Redesigning a nanobody against a Paenibacillus protein

The target is a copper amine oxidase N-terminal domain-containing protein from Paenibacillus sp. N3.4.

Target sequence: MAKAETIQLDLLTNDSLKSPEGVTLVPLRKVAEGLGYEVKWITSEFAAELNKGAEWTNVIVGKNAYFYGKLAPITLEAAPVIQNESLYVPLTFVSDILHADVRNGDSGDIHIEKLK

Starting nanobody, numbered sequentially along the chain: DVQLVESGGGLVQPGGSLRLSCAASGRTSGTSATGWFRQAPGKEREFVVAILGDLGTKDAVSLEGRFTISRDNAKNTVYLQINSLRPEDTAVYYCASLTGTIINRDLDPSDFDYWGQGTLVTVSS

Predicted complex (target, then binder):
Amino acid sequence: MAKAETIQLDLLTNDSLKSPEGVTLVPLRKVAEGLGYEVKWITSEFAAELNKGAEWTNVIVGKNAYFYGKLAPITLEAAPVIQNESLYVPLTFVSDILHADVRNGDSGDIHIEKLK
Amino acid sequence: DVQLVESGGGLVQPGGSLRLSCAASGRTSGTSATGWFRQAPGKEREFVVAILGDLGTKDAVSLEGRFTISRDNAKNTVYLQINSLRPEDTAVYYCASLTGTIINRDLDPSDFDYWGQGTLVTVSS
Repeated sequence: MAKAETIQLDLLTNDSLKSPEGVTLVPLRKVAEGLGYEVKWITSEFAAELNKGAEWTNVIVGKNAYFYGKLAPITLEAAPVIQNESLYVPLTFVSDILHADVRNGDSGDIHIEKLK
Repeated sequence: DVQLVESGGGLVQPGGSLRLSCAASGRTSGTSATGWFRQAPGKEREFVVAILGDLGTKDAVSLEGRFTISRDNAKNTVYLQINSLRPEDTAVYYCASLTGTIINRDLDPSDFDYWGQGTLVTVSS
């Protein structure tokens, strides 16, 4: 029985940040590109656009409203922010919007897996 | 602890061009944006342009694209290219660094943690 191939991505503890509220934030470009998304920054919208085949979403800095295709927006634990010259999103963006499997490792690292 | 030193200011004719430099030293890790502000006599310090790392740049729409920021990472130096200079561009130009979190599109002077001494640009009429 053939099994579908997956893309695996690991984040080290220092790849992520904690918001003042304790929310785990992850670097959008590193995660999205690691899962095969094309990432485009749109300065006029202060936003990043993600494309992978038919999958589309965007993240707007400061706006806690996340989109998957034409569906109604989803609120997560935090809005996207810029820190360290990188765009960060809550870890649940990866599971709830990108529909990847997310697991925390024993050392505080993060393991991400998504069907190709 | 970031130290910023501007240079390149001076007297220039209308329609001319000028390139300002901002050399950064100290611990630059954790920087979220580096940018330029200006303050004309009797006016508030206003945003000109910023570089947001690999995310790109953001400029003030009112400046009509005449101000371009670039960066040389090997030299820890940020540049401001000013083209088509006008008398109203006369101001002290400040380099600034933001080391906190950017939470919205409005880049206000109060968001920036480190500032250079400024360099004067005078556009003669």

All the structures and binding effects described here are computed, not measured.

How would changing the binder's Ser32 to Lys and Leu55 to His affect its engagement with the target? Predicted engagement weakens greatly. Ser32, in CDR1, lies against target Gln83 and hydrogen-bonds to the backbone of Asn84, while Leu55, in CDR2, rests on target Trp41 and Ile82. The variant cannot be placed reliably, and neither change can be blamed alone. The starting design remains the parent, on which the next step builds.

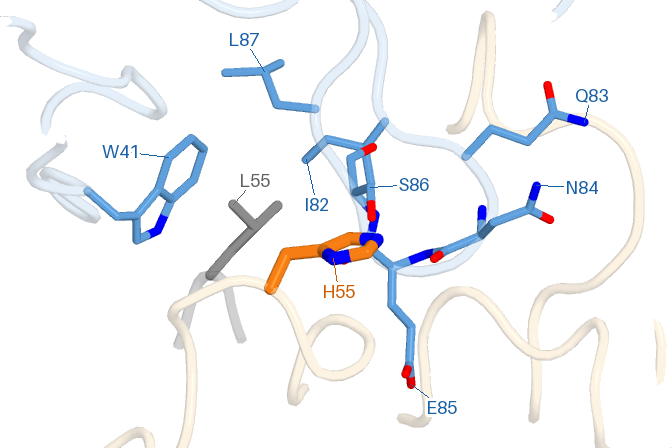
Leu55 to His, overlaid on the parent's pose near target Trp41 and Ile82, with the old side chain gray, the new one orange and target residues blue. Only one of the repeated predictions is pictured each time, with dashes for its possible hydrogen bonds; a bond that most other predictions lack is treated as absent in the text.

Assume we change Ser32 to Asn. Is binding predicted to drop? Yes, it is. Asn keeps serine's partners and adds a hydrogen bond to the backbone of target Glu85. Other contacts appear too, but binder Thr31 and Arg105 lose their hydrogen bonds to target Glu85 and Ser44, respectively. The larger side chain may shift the fit, and Ser32 stays.

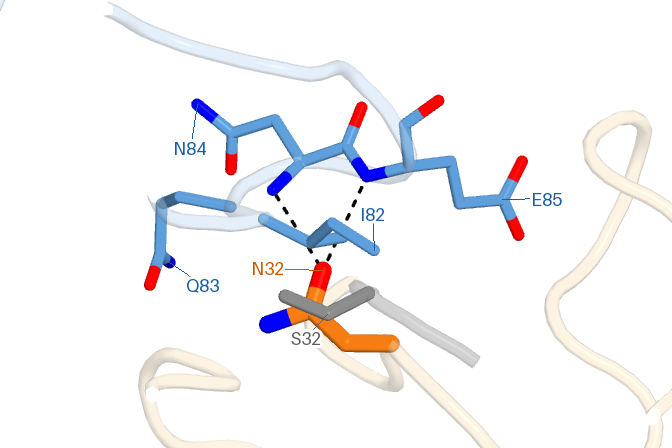
Ser32 to Asn, beside target Gln83, Asn84 and Glu85.

Does Thr57 to Phe, in CDR2, make a better or a worse binder? A better one, by prediction. Threonine offers a backbone hydrogen bond to target Thr43. Phenylalanine keeps it, settles against Thr43 and gains a backbone bond to target Trp41, as binder Leu55 loses its own. Binder Leu52 also comes against Trp41. The ring probably covers surface that threonine leaves open, and this design becomes the parent.

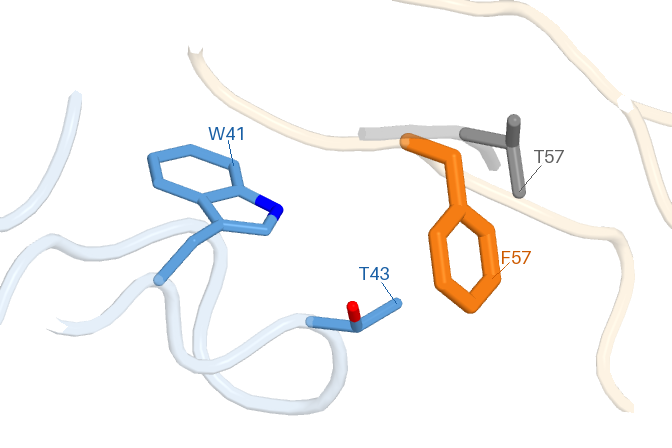
Thr57 to Phe, with target Trp41 and Thr43.

Where would you sort Thr31 to Asp together with Lys58 to His: stronger, weaker or unchanged? Predicted binding is stronger. In CDR2, His58 lies on target Phe46 as lysine did. In CDR1, Asp31 gives up threonine's backbone hydrogen bond to target Glu85, and the binder's framework Arg71 loses its salt bridge to that residue. In exchange, binder Gly30 and Asp54 bond to Glu85 through their backbones, and Leu52 reaches target Ile82. We cannot divide the credit, and both changes pass into the new parent.

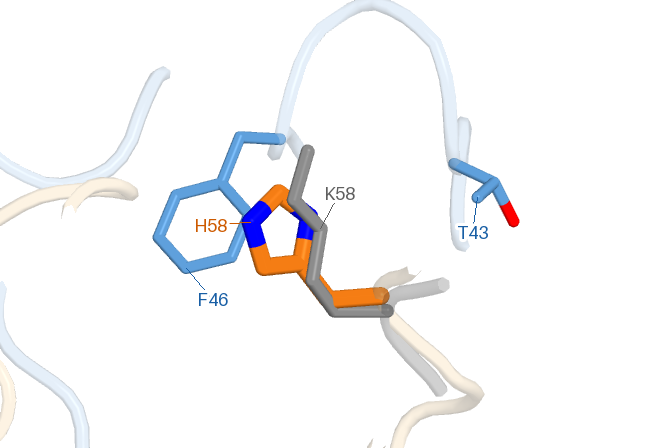
Lys58 to His, with target Thr43 and Phe46.

How does Ile103 to Tyr, in CDR3, affect the thermodynamic favourability of binding? As modelled, it is about the same. Isoleucine only grazes target Val61, Gly62 and Val81, whereas tyrosine sits against Val81. Closer contact need not bring a benefit, and the parent keeps Ile103.

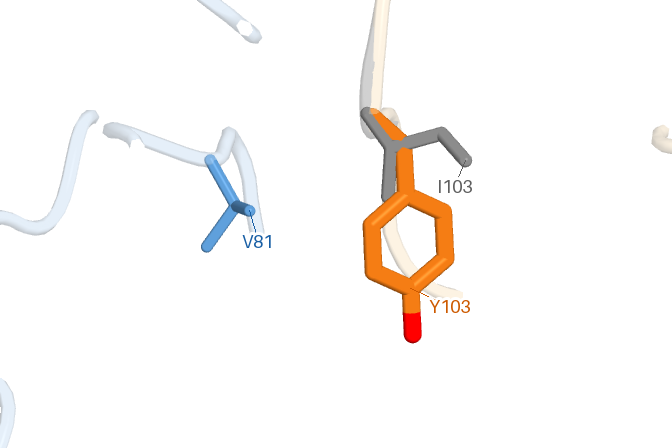
Ile103 to Tyr, beside target Val81.

Do Ile102 to Val and Asn104 to Asp, both in CDR3, weaken or strengthen the binder's grip? Neither, as the predicted grip is essentially unchanged. Valine preserves isoleucine's contacts with target Phe46 and Ile82, including the bond between its backbone and that of Ile82. Residue 104 only skims target Phe46 and Val61 in either form. Neither change is kept.

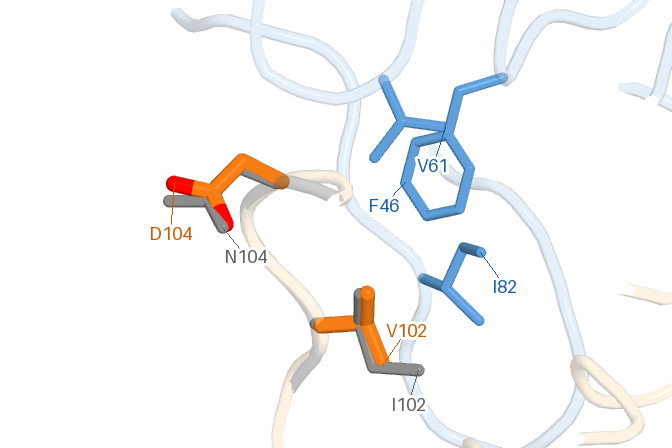
Ile102 to Val and Asn104 to Asp, with target Phe46, Val61 and Ile82.

What would His58 to Arg with Asn104 to Ser do to engagement? They are predicted to weaken it sharply. In the parent, His58 leans on target Phe46, while Asn104 is marginal to the interface. That makes position 58 the likelier cause, but the variant has no dependable pose and this step cannot separate the two. The parent stands.

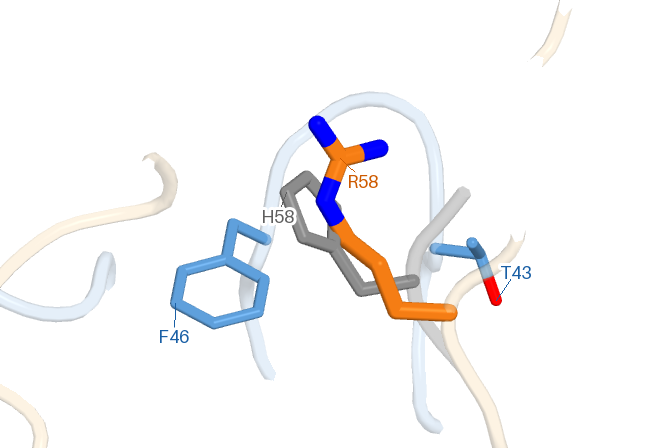
His58 to Arg, near target Thr43 and Phe46.

Suppose we introduce Ser29 to Gln in CDR1 and Arg105 to Leu in CDR3. Is binding expected to fall? Yes, steeply. Ser29 hardly meets target Glu85, but Arg105 hydrogen-bonds to the backbone of target Ser44 and lies along Phe46. Leucine's side chain cannot make that bond, which may matter, although the changes come together and the new contacts are uncertain. Both are set aside.

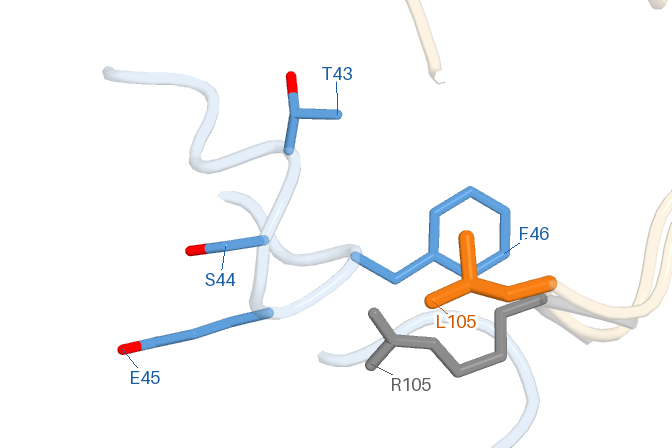
Arg105 to Leu, near target Ser44, Glu45 and Phe46.

Is the binder better or worse with Ser32 to Thr and Phe57 to Leu? It is predicted to be far worse. Thr32 retains serine's contacts with target Ile82 and Asn84 and adds Gln83, but Leu57 scarcely reaches the ring-bearing residue's former partners, target Trp41 and Thr43. Binder Leu52 loses target Trp41 and Ile82, and binder Gly30 loses its bond to target Glu85, though the Arg71 salt bridge returns. Losing the ring is a plausible cause, but Thr32 may contribute. We keep the parent.

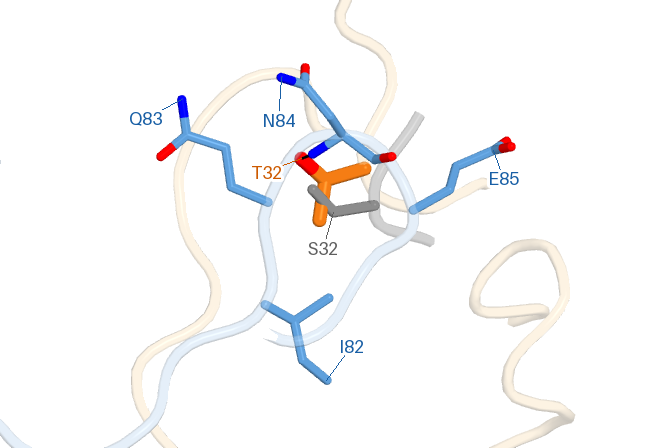
Ser32 to Thr, with target Ile82, Gln83 and Asn84.

Which bin takes Ile102 to Val on its own: stronger, weaker or no change? The prediction is no real change. Both residues nestle against target Phe46 and Ile82 and make the same backbone hydrogen bond to Ile82. Isoleucine's extra carbon seems dispensable, but removing it gains nothing, so Ile102 stays.

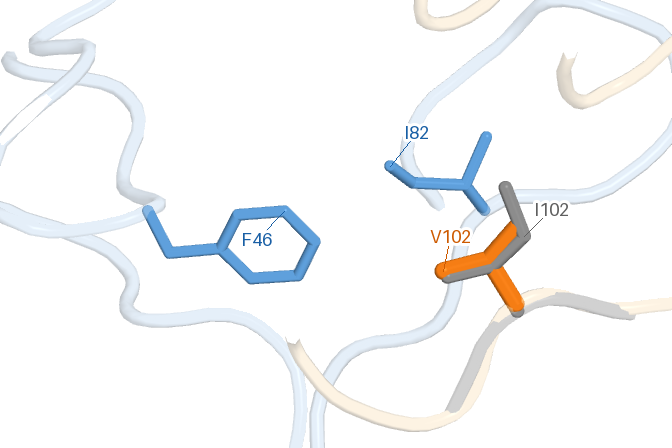
Ile102 to Val, with target Phe46 and Ile82.

What happens to the favourability of binding with Leu55 to Phe and Arg105 to Pro? Computed favourability goes far down. Phe55 keeps leucine's contacts with target Trp41, Ile82 and Leu87 and adds Ser86. Pro105 still meets target Phe46 but lacks arginine's hydrogen bond to Ser44, and proline may also constrain the loop. Either change could be costly, and neither is carried forward.

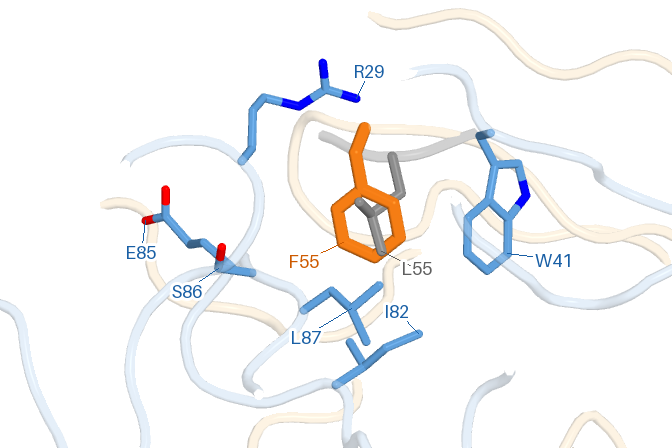
Leu55 to Phe, among target Trp41, Ile82, Ser86 and Leu87.

Would you say Asn104 to Asp alone loosens or tightens the grip? It does neither appreciably in the prediction. Both side chains merely brush target Phe46 and Val61, so the added negative charge probably sits too far out to matter. The parent is unchanged.

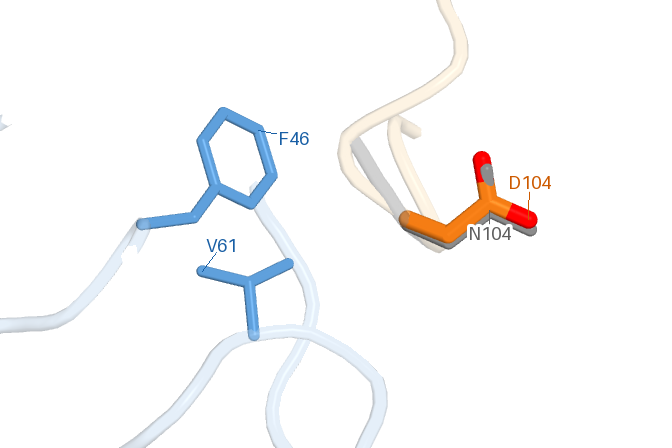
Asn104 to Asp, near target Phe46 and Val61.

How would Leu55 to Phe by itself alter engagement? It weakens modelled engagement. The ring still meets target Trp41 and Ile82 but trades Leu87 for Ser86, suggesting that leucine's branched shape suits this hydrophobic patch better. The loss is smaller than with Pro105 alongside, so proline probably added harm of its own. Leu55 stays.

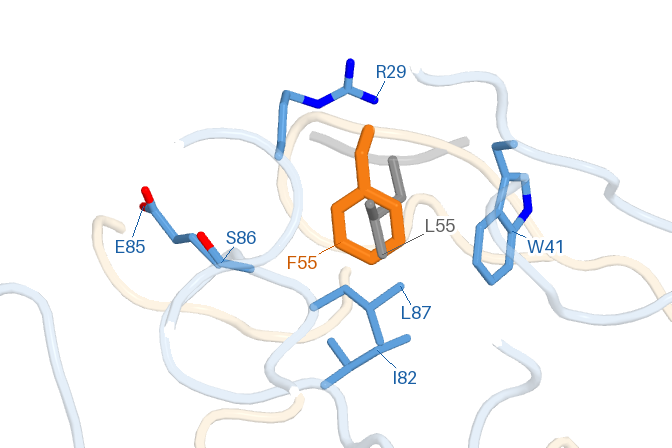
Leu55 to Phe, with target Trp41, Ile82, Ser86 and Leu87.

Assume His58 to Arg is the only change. Is binding predicted to drop? Yes, and by a great deal. Histidine rests on target Phe46, while the arginine variant has no trustworthy placement, so contacts cannot tell us why. This change is enough to produce a large loss without Ser104. A compact ring may fit here more easily than a long, charged side chain, although the earlier lysine was accommodated. The parent keeps His58.

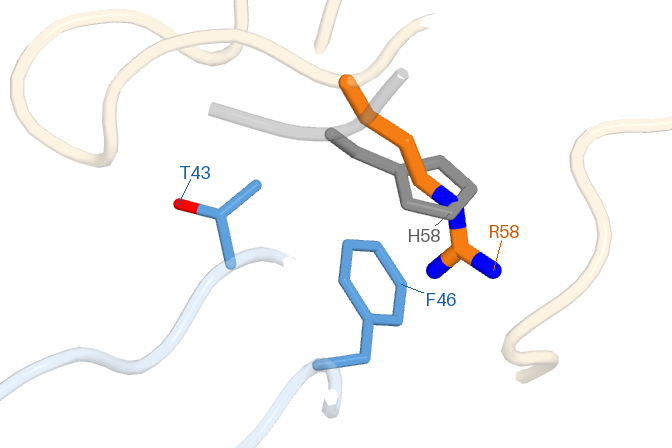
His58 to Arg, beside target Thr43 and Phe46.

Do Asp54 to Tyr, in CDR2, and Arg105 to Phe give a better or a worse binder? The prediction is a much worse one. In the parent, Asp54 pairs its backbone with that of target Glu85, and Arg105 bonds to target Ser44. No reliable arrangement emerges for the variant. Tyrosine may crowd its loop, and phenylalanine cannot supply arginine's hydrogen bond, but we cannot tell these effects apart. Neither change is kept.

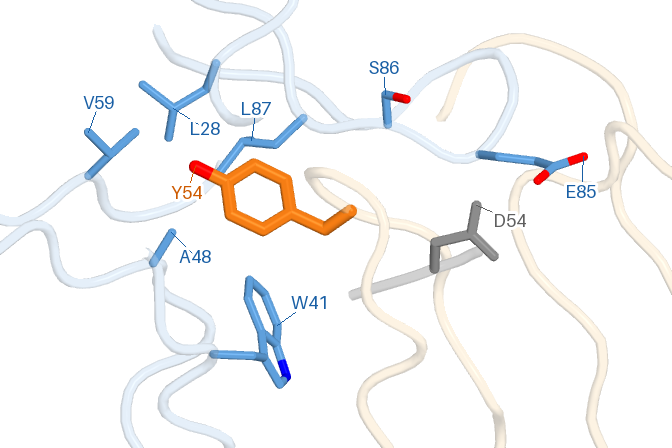
Asp54 to Tyr, overlaid on the parent's pose near target Trp41, Glu85, Ser86 and Leu87.

The best design overall carries Thr31 to Asp, Thr57 to Phe and Lys58 to His. It is predicted to bind far better than the start, and its interface is modelled with confidence.

Final sequence: DVQLVESGGGLVQPGGSLRLSCAASGRTSGDSATGWFRQAPGKEREFVVAILGDLGFHDAVSLEGRFTISRDNAKNTVYLQINSLRPEDTAVYYCASLTGTIINRDLDPSDFDYWGQGTLVTVSS

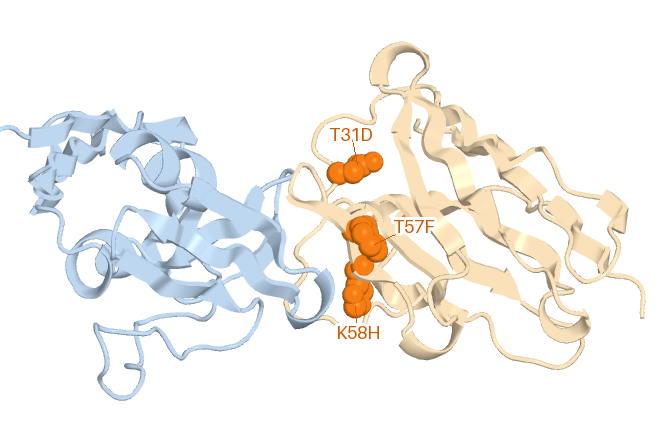
The whole final complex, with the target pale blue, the binder pale orange and the side chains that differ from the start as orange spheres.

So what does this target want from a binder? The predictions favor hydrophobic cover for its Trp41, Phe46 and Ile82, supplied by binder Leu52, Leu55 and either Ile or Val at 102. They favor Phe at binder position 57, against target Thr43, and His at 58, against target Phe46, though the benefit of His58 is seen only together with Asp31. Around this core, the backbones of binder Gly30 and Asp54 hold target Glu85, while the binder's small Ser32, its Thr101 and its long Arg105 hydrogen-bond to target Asn84, Gln83 and Ser44, respectively.

On the binder, the predictions disfavor Arg at 58, Phe at 55 and Asn at 32. Every variant that enlarges Ser32 or replaces Phe57 or Arg105 also fares worse, although those last two residues are replaced only in paired changes. Tyr at 103 and Asp at 104, on the fringe of the interface, are tolerated but bring no predicted gain.